# Mutating a minibinder against an Acetobacteraceae H-NS protein

The most distinctive residue of this site is an arginine in a glycine- and proline-rich loop, offering a positive charge, hydrogen bonds and a long stem to pack against. It belongs to an H-NS histone family protein from Acetobacteraceae, targeted here by a 91-residue minibinder.

Target: MANKSPINLDNLSVQELTALIASAEEKRREKLAEAKRDLLAEMEEKAAALGLSLEGLVQAEAPARGGRKVRRATAGAAAAKYRGPNGEEWSGRGRPPAWIVMAESEGKNREGFRI

Starting binder: SISDMSDEELEEALEEGRYSLYDVADEYAERGKLSEEVVEAILEAEEEAYEAGDPLNPFMVLDKLEENGIEMTDDEQIVFLRLAYRYLMSQ

Computed backbone of the complex, before any changes:
């Protein structure tokens, strides 16, 4: 059964809200670490099936395909939409990179990075 | 820009969270290291996880590929596992 009991935030003091946020962040961090550990173990199995270790994957040279780089001009596709303060770029598709996530957590708008 | 970075620089940047997994994978497709079908599966899995508020499980990509009847070559599997590893280290 999905338990969706709402937390009544209106009755919490500033101190209680701060403690709740810190606790939620710590729990999230714990769950991410556990998920990461489980996924790395599964990846080690997959790499072993290919005759590799995880360390070997990091050090392996990317296969040389020799394919010619092909650019397709389409409306907004594959083009960078945002540029970070250090020159990083993001297409705006998929999961945002860390510098977008950090800026938004600080209350900034990603449109400030739009190219 | 991303197109000027070596494979090693891209993968290091991915591990540091400076570039998204999809953008690195899309650039690898331009370099001929992954098929466009694999990159689309990465995008689909990434967007689905993000909308659910979940971290990306890279093996969701394998489920998307199987659903669409797409097989990776042995070389593509190595590239994919390497990118997935770097992404997980960024998390």
């Amino acid at each position: 059964m999905a338990n969706k009991s709402p937390i009544n935030l209106d009755n919490l003091s500033v101190q209680e809200l701060t403690a709740l946020i810190a606790s939620a962040e710590e729990k999230r961090r714990e769950k991410l670490a556990e998920a990461k550990r489980d996924l790395l173990a599964e990846m080690e199995e997959k790499a072993a099936a290919l005759g590799l270790s995880l360390e070997g994957l990091v050090q392996a040279e990317a296969p040389a395909r020799g394919g010619r780089k092909v650019r397709r001009a389409t409306a907004g596709a594959a083009a960078a939409k945002y540029r970070g303060p250090n020159g990083e770029e993001w297409s705006g598709r998929g999961r945002p990179p860390a510098w977008i996530v950090m800026a938004e957590s600080e209350g900034k708008n990603r449109e400030g990075f739009r190219i | 820009s991303i197109s000027d970075m070596s494979d090693e620089e891209l993968e290091e940047a991915l591990e540091e969270g400076r570039y998204s997994l999809y953008d690195v994978a899309d650039e690898y497709a331009e370099r001929g290291k992954l098929s466009e079908e694999v990159v689309e599966a990465i995008l689909e899995a990434e967007e689905e996880a993000y909308e659910a508020g979940d971290p990306l499980n890279p093996f969701m990509v394998l489920d998307k590929l199987e659903e669409n009847g797409i097989e990776m070559t042995d070389d593509e599997q190595i590239v994919f596992l390497r990118l997935a590893y770097r992404y997980l280290m960024s998390q």

That arginine is target R95. Initially, binder helices 2 and 3 and nearby loops meet target residues 88–99, while helices 4 and 5 lie against a helical patch around target M43.

All structures and outcomes below are computed, and none has been confirmed by experiment. Each round mutates the template, meaning the best binder design so far.

## Round 1: E27V+A49S

E27 in helix 2 has no lasting target contact, and A49 in helix 3 grazes target R95. With both mutations, the template is predicted to be outperformed.

S49 hydrogen bonds to R95, and the pose shifts, bringing binder L56 against that arginine too. The hydroxyl plausibly helps, though its effect cannot be separated from that of V27, which has no partner. Both carry forward.

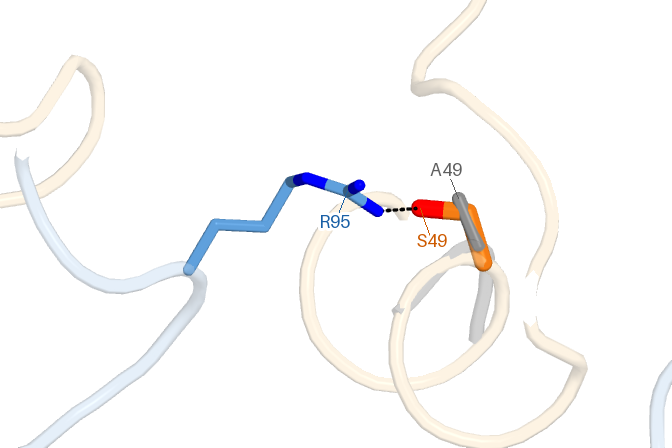
A49S near target R95, with the old binder overlaid on the new pose (old side chain gray, new orange, target residues blue). In every panel, a dashed line is a polar contact in that particular model; only those that persist from model to model count as bonds in the text.

## Round 2: S20Y+E51L

Loop residue S20 brushes target W90, R95 and P97, while E51 in helix 3 has no steady partner. The predicted binding verdict is strongly unfavorable.

No reliable pose emerges. Tyrosine may be too large for the space serine occupies, but E51L could contribute.

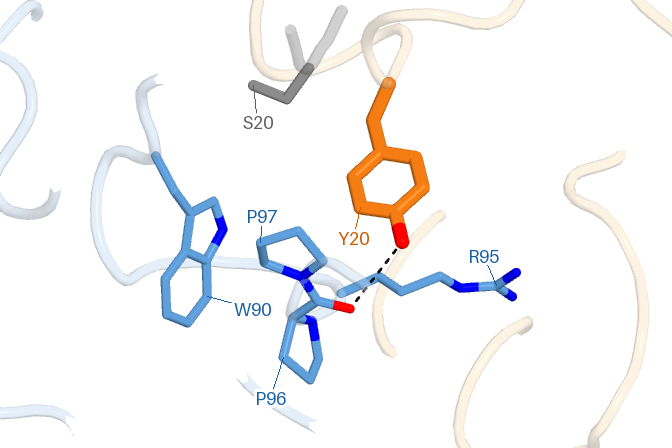
S20Y beside target W90, R95, P96 and P97.

## Round 3: I2R+D23Y+D54W

I2, near the N-terminus, skims target E89. D23 in helix 2 hydrogen bonds to target S91, and loop residue D54 bonds through its backbone to target R95. This variant may well bind far less tightly than the template, according to the prediction.

Its placement is uncertain. Two bulky aromatics might disrupt the close approach those hydrogen bonds need.

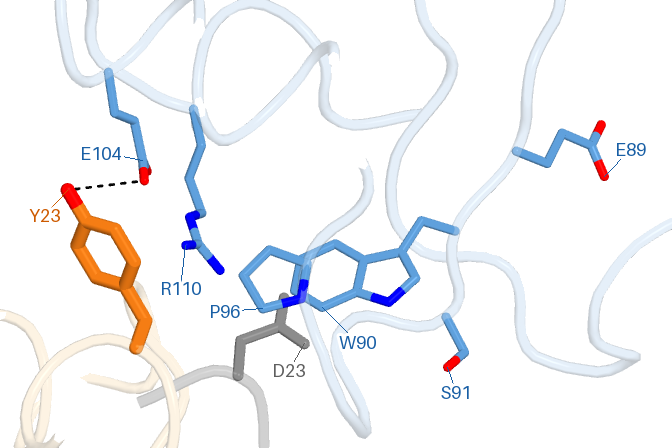
D23Y with target E89, W90 and S91.

## Round 4: E47R+Y87F

E47 in helix 3 lightly contacts target G94, as Y87 in helix 5 does target R95. Introducing the pair is expected to lower binding.

R47 sits near target R93, suggesting charge repulsion, while F87 stays marginal. The pose shifts, and binder P55 and N57 leave target L52.

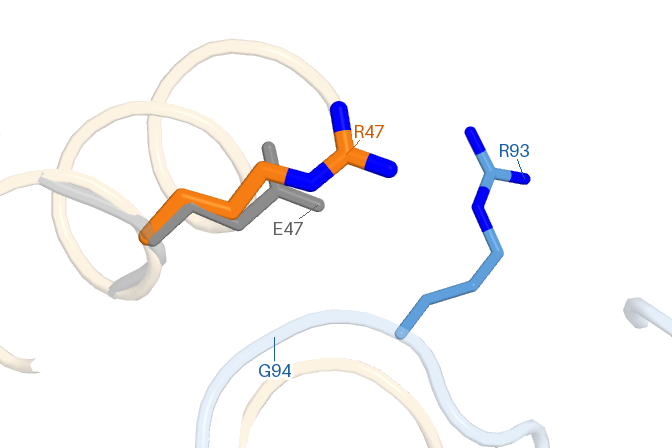
E47R near target R93 and G94, with the old binder overlaid on the new pose.

## Round 5: E46W+L56V+L88Y

E46 in helix 3 lies against target G94 and R95, bonding to the latter's backbone. Loop residue L56 also meets R95, and L88 in helix 5 meets target M43. In this binder, the mutations severely impair predicted binding.

The pose is different, with Y88 reaching target K36 and L39. W46 lacks the backbone bond and V56 hardly reaches R95, so a loosened hold on that arginine is a likely factor.

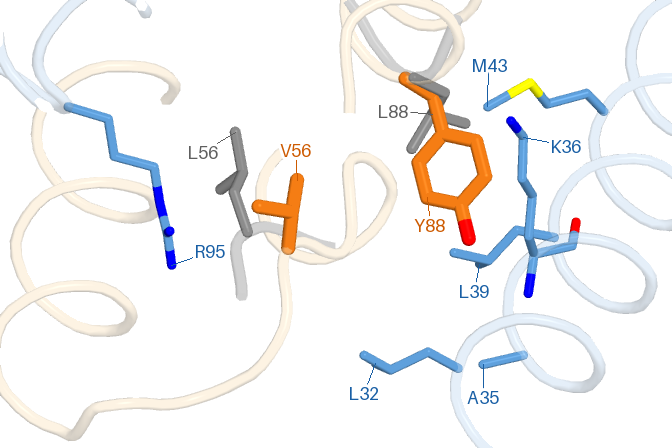
L88Y and L56V with target K36, L39, M43 and R95, the old binder overlaid on the new pose.

## Round 6: R18G+F59Y

Loop residue R18 rests on target E88 and bonds through its backbone to target W99. F59 in helix 4 contacts target M43, E44, L54 and L57. If these go ahead, the template is predicted to remain the better binder.

G18 keeps the backbone bond but loses E88, and Y59 retains only L54. Lost packing at either position may outweigh the contacts gained elsewhere.

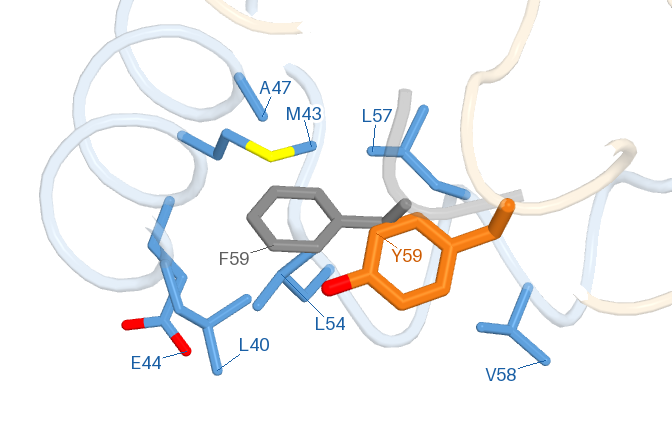
F59Y among target M43, E44, L54 and L57.

## Round 7: I2M+D26T

I2 grazes target E89, and D26 in helix 2 just reaches target A77. The computed verdict on binding is favorable.

T26 packs against target A77 and A78 and bonds to the A78 backbone, while M2 has no lasting contact. Threonine's methyl and hydroxyl probably suit this alanine stretch better than a carboxylate. Both mutations join the template.

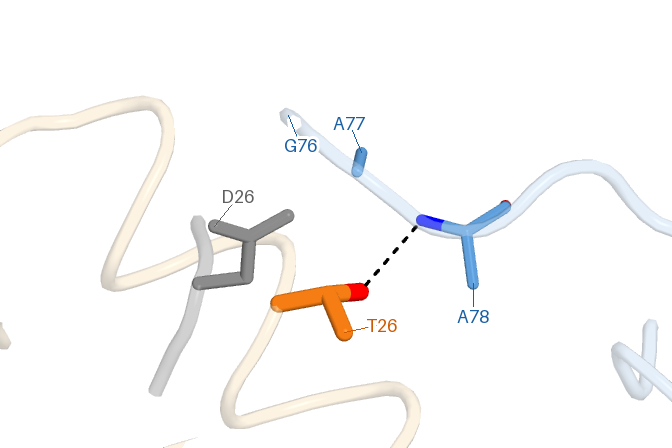
D26T beside target G76, A77 and A78.

## Round 8: F59M+Q77R

F59 now touches target M43, L54, G56 and L57, and Q77 in helix 5 hydrogen bonds to target K36. As modelled, the variant may well bind more tightly than the template.

M59 meets target E42, binder R77 and D74 lean on target L50, and binder R82 bonds to the backbone of target A60. Flexible side chains may let these helices settle better, though neither mutation is isolated. Both are kept.

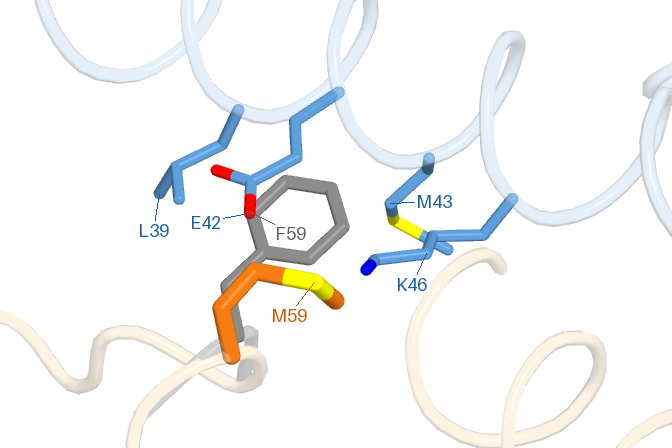
F59M with target L39, E42, M43 and K46, the old binder overlaid on the new pose.

## Round 9: S35L+D75H

Loop residue S35 brushes target V70, and D75 in helix 5 lacks a steady partner. Introducing both leaves predicted binding about the same.

L35 finds no partner and H75 only skims target E61, so both positions seem peripheral. Binder T26 loses its alanine contacts at no evident net cost. The template stays.

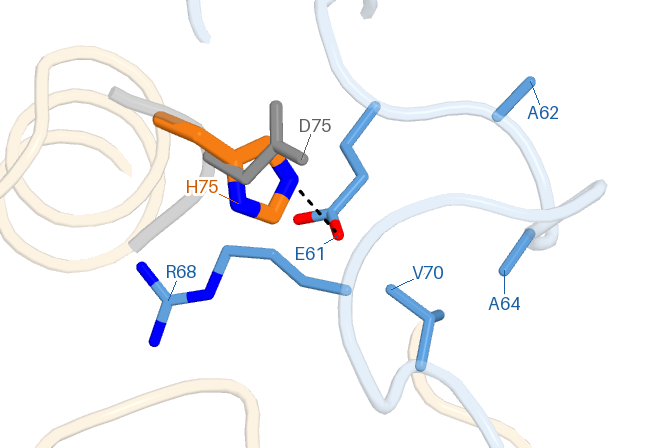
D75H near target E61 and A62.

## Round 10: D23F+N57Q

D23 contacts target W90 and hydrogen bonds to target S91, while loop residue N57 rests on target L39. Together, the mutations sharply impair modelled binding.

There is no dependable pose to inspect. Phenylalanine may crowd the site, as suspected for D23Y, but again another mutation comes with it.

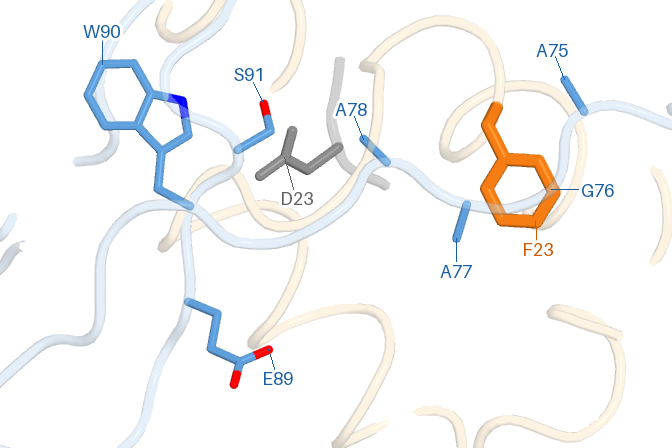
D23F near target W90 and S91, with the variant overlaid on the earlier pose.

## Round 11: G17W+E46N+L81W

Loop residue G17 shares a backbone hydrogen bond with target A98. E46 holds target G94 and R95, and L81 in helix 5 meets target K46 and L57. With these in place, the template is expected to be the better binder.

Both tryptophans add packing, and N46 keeps the backbone bond without the packing. However, binder S49, D54 and L56 all lose R95, which the added bulk apparently cannot repay.

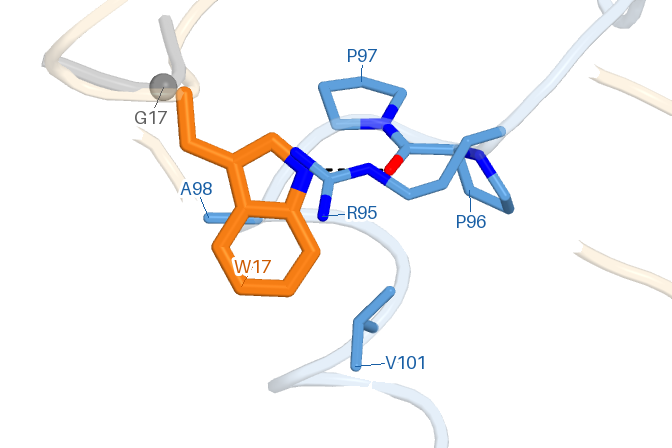
G17W with target R95, P96, P97, A98 and V101.

## Round 12: R18Y+Y22V

R18 engages target E88 and W99, and Y22 in helix 2 lies against target R93. The predicted verdict is neutral.

Y18 preserves both contacts. V22 scarcely reaches R93, but binder D23 and T26 make polar contacts with it, perhaps compensating. Neither mutation is kept.

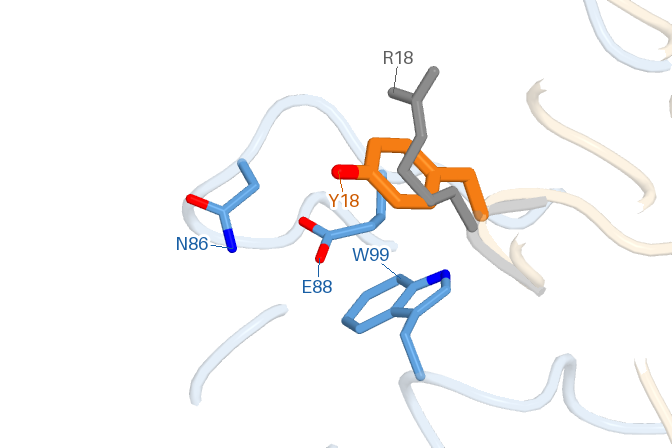
R18Y beside target N86, E88 and W99.

## Round 13: L56D+N57L

These loop neighbors touch target R95 and L39, respectively. The variant may well bind less tightly than the template, by this prediction.

They swap partners: L57 meets R95, while D56 lands on L39 near target E42. An acid beside both a leucine and another acid is probably unfavorable.

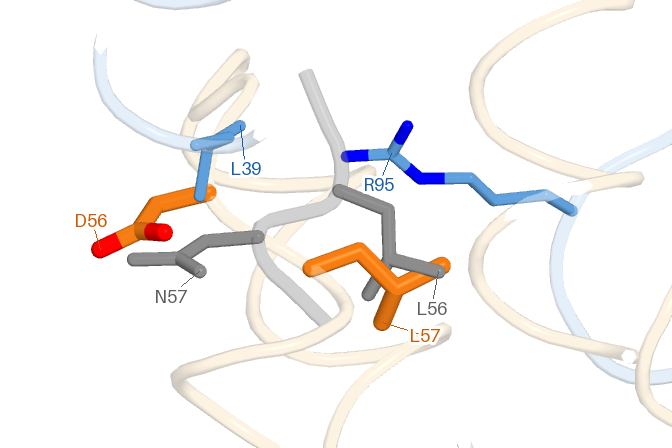
L56D+N57L with target L39 and R95, the old binder overlaid on the new pose.

## Round 14: Y22M+N57L

Y22 packs against target R93, and N57 against target L39. Introducing the pair is predicted to lower binding greatly.

M22 and L57 only graze target R93 and R95, respectively. Binder Y50 loses R95, and binder E8 approaches the like-charged target E61. N57L is suspect, since both variants containing it fare worse, but it is never tested alone.

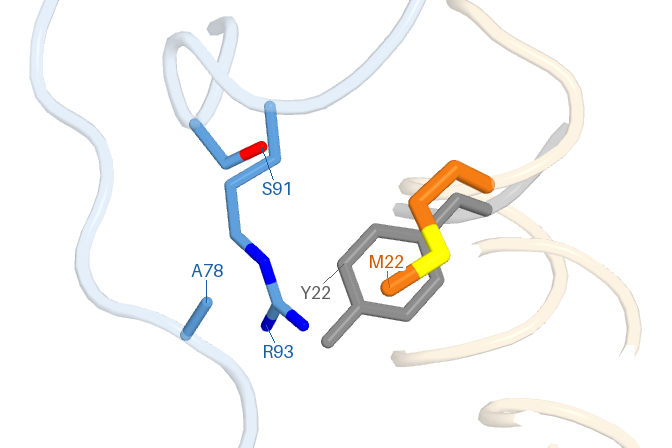
Y22M near target A78, S91 and R93.

## Round 15: D23E+E46D

D23 bonds to the side chain and backbone of target S91, and E46 to the backbone of target R95. In this binder, exchanging the acids impairs computed binding.

D46 gains a salt bridge to R95 but loses target G94, and E23 keeps only its backbone bond. Binder residues 17–19 also lose contacts, suggesting that side-chain length sets how the surfaces align.

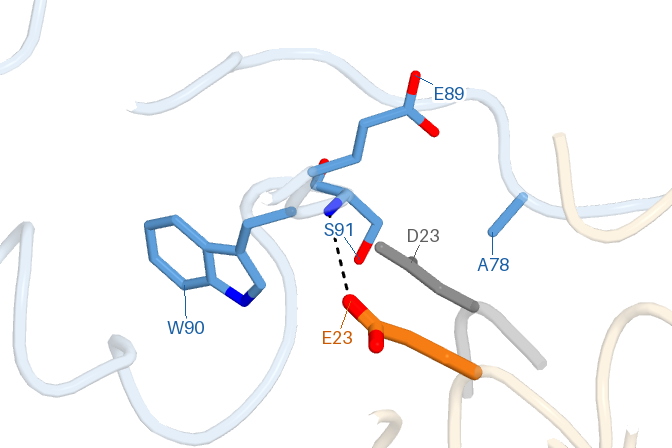
D23E beside target W90 and S91.

## Round 16: D23S+Q91E

D23 engages target W90 and S91, while the binder's terminal Q91 brushes target K36. If both go ahead, the template is predicted to be roughly matched.

S23 only skims W90, E91 stays marginal, and binder Y50 gains a hydrogen bond to target R110. The S91 bonds thus look dispensable here, and compactness may matter more at position 23. The template is unchanged.

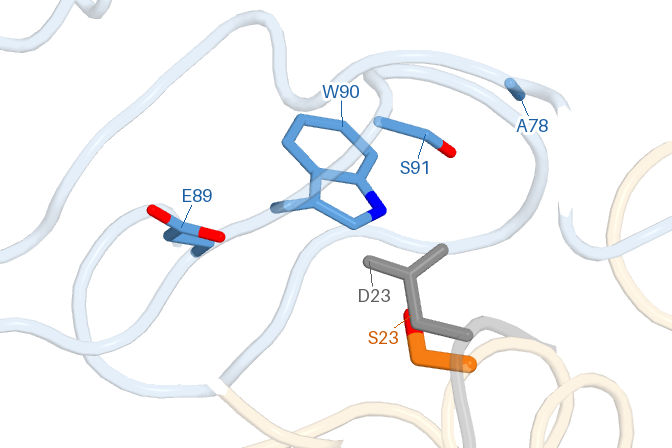
D23S with target E89, W90 and S91.

## Round 17: Y19F+S35T+L56E

All three sit in loops: Y19 against target E88 and E89, S35 just reaching target V70, and L56 against target R95. The predicted binding verdict is favorable.

E56 keeps the packing and adds a salt bridge to R95. Glutamate plausibly has the reach that valine and aspartate lack, although it is not isolated. F19 keeps its partners, T35 has none, and binder R18 gains bonds to the target backbone at N86 and E89. All three carry forward.

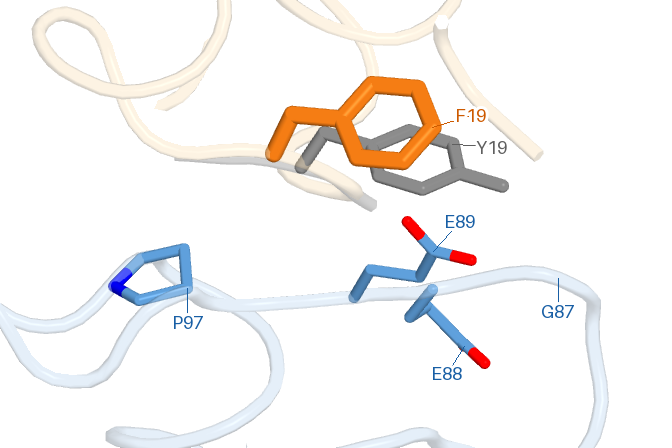
Y19F beside target E88 and E89.

## Round 18: E30K+R31K

In helix 2, E30 grazes target G76 and A77, and R31 has no stable target contact. This variant may well bind much less tightly than the template, as computed.

No trustworthy pose results, and the sparse original contacts do not explain the drop.

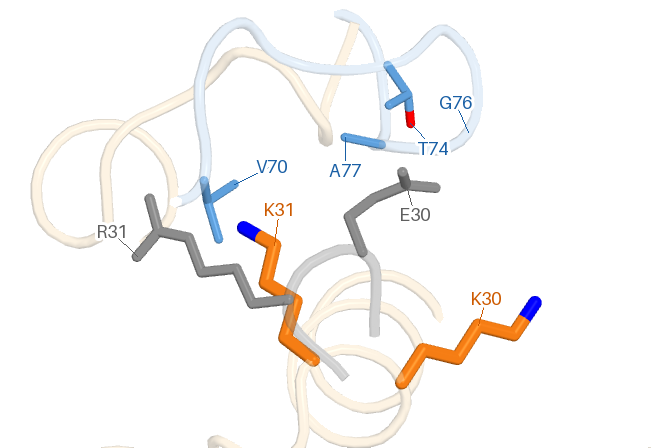
E30K+R31K near target G76 and A77, with the variant overlaid on the earlier pose.

## What this target wants

The best design comes from round 17 and carries I2M+Y19F+D26T+E27V+S35T+A49S+L56E+F59M+Q77R. Its interface is modelled with confidence, and it is predicted to bind far better than the start.

Final binder: SMSDMSDEELEEALEEGRFSLYDVATVYAERGKLTEEVVEAILEAEEESYEAGDPENPMMVLDKLEENGIEMTDDERIVFLRLAYRYLMSQ

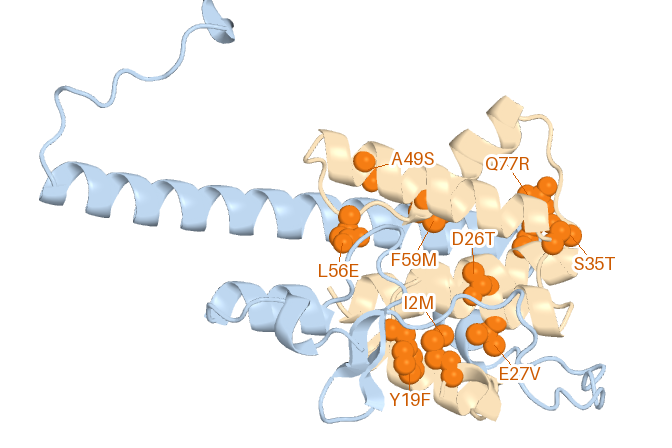
The final complex, with the target pale blue, the binder pale orange and mutated side chains as orange spheres.

Because mutations come in groups, individual preferences are inferences. The predictions favor surrounding target R95 with binder glutamates at 46 and 56, a small hydroxyl at 49, tyrosine at 50 and the backbone of 54.

Nearby, they favor backbone hydrogen bonds from binder 17 and 18, a side chain at 18 large enough to reach target E88, an aromatic at 19, a compact polar residue at 23 and threonine at 26. On the target's helical patch, they favor binder N57, flexible M59 and R77, and the hydrophobic face of I78, L81, Y85, L88 and M89.

They disfavor designs with aromatics at binder 20 or 23, replacements at 46 or 57, or like charges near target R93 or E42. Extra bulk is also best avoided when it displaces the contacts around R95.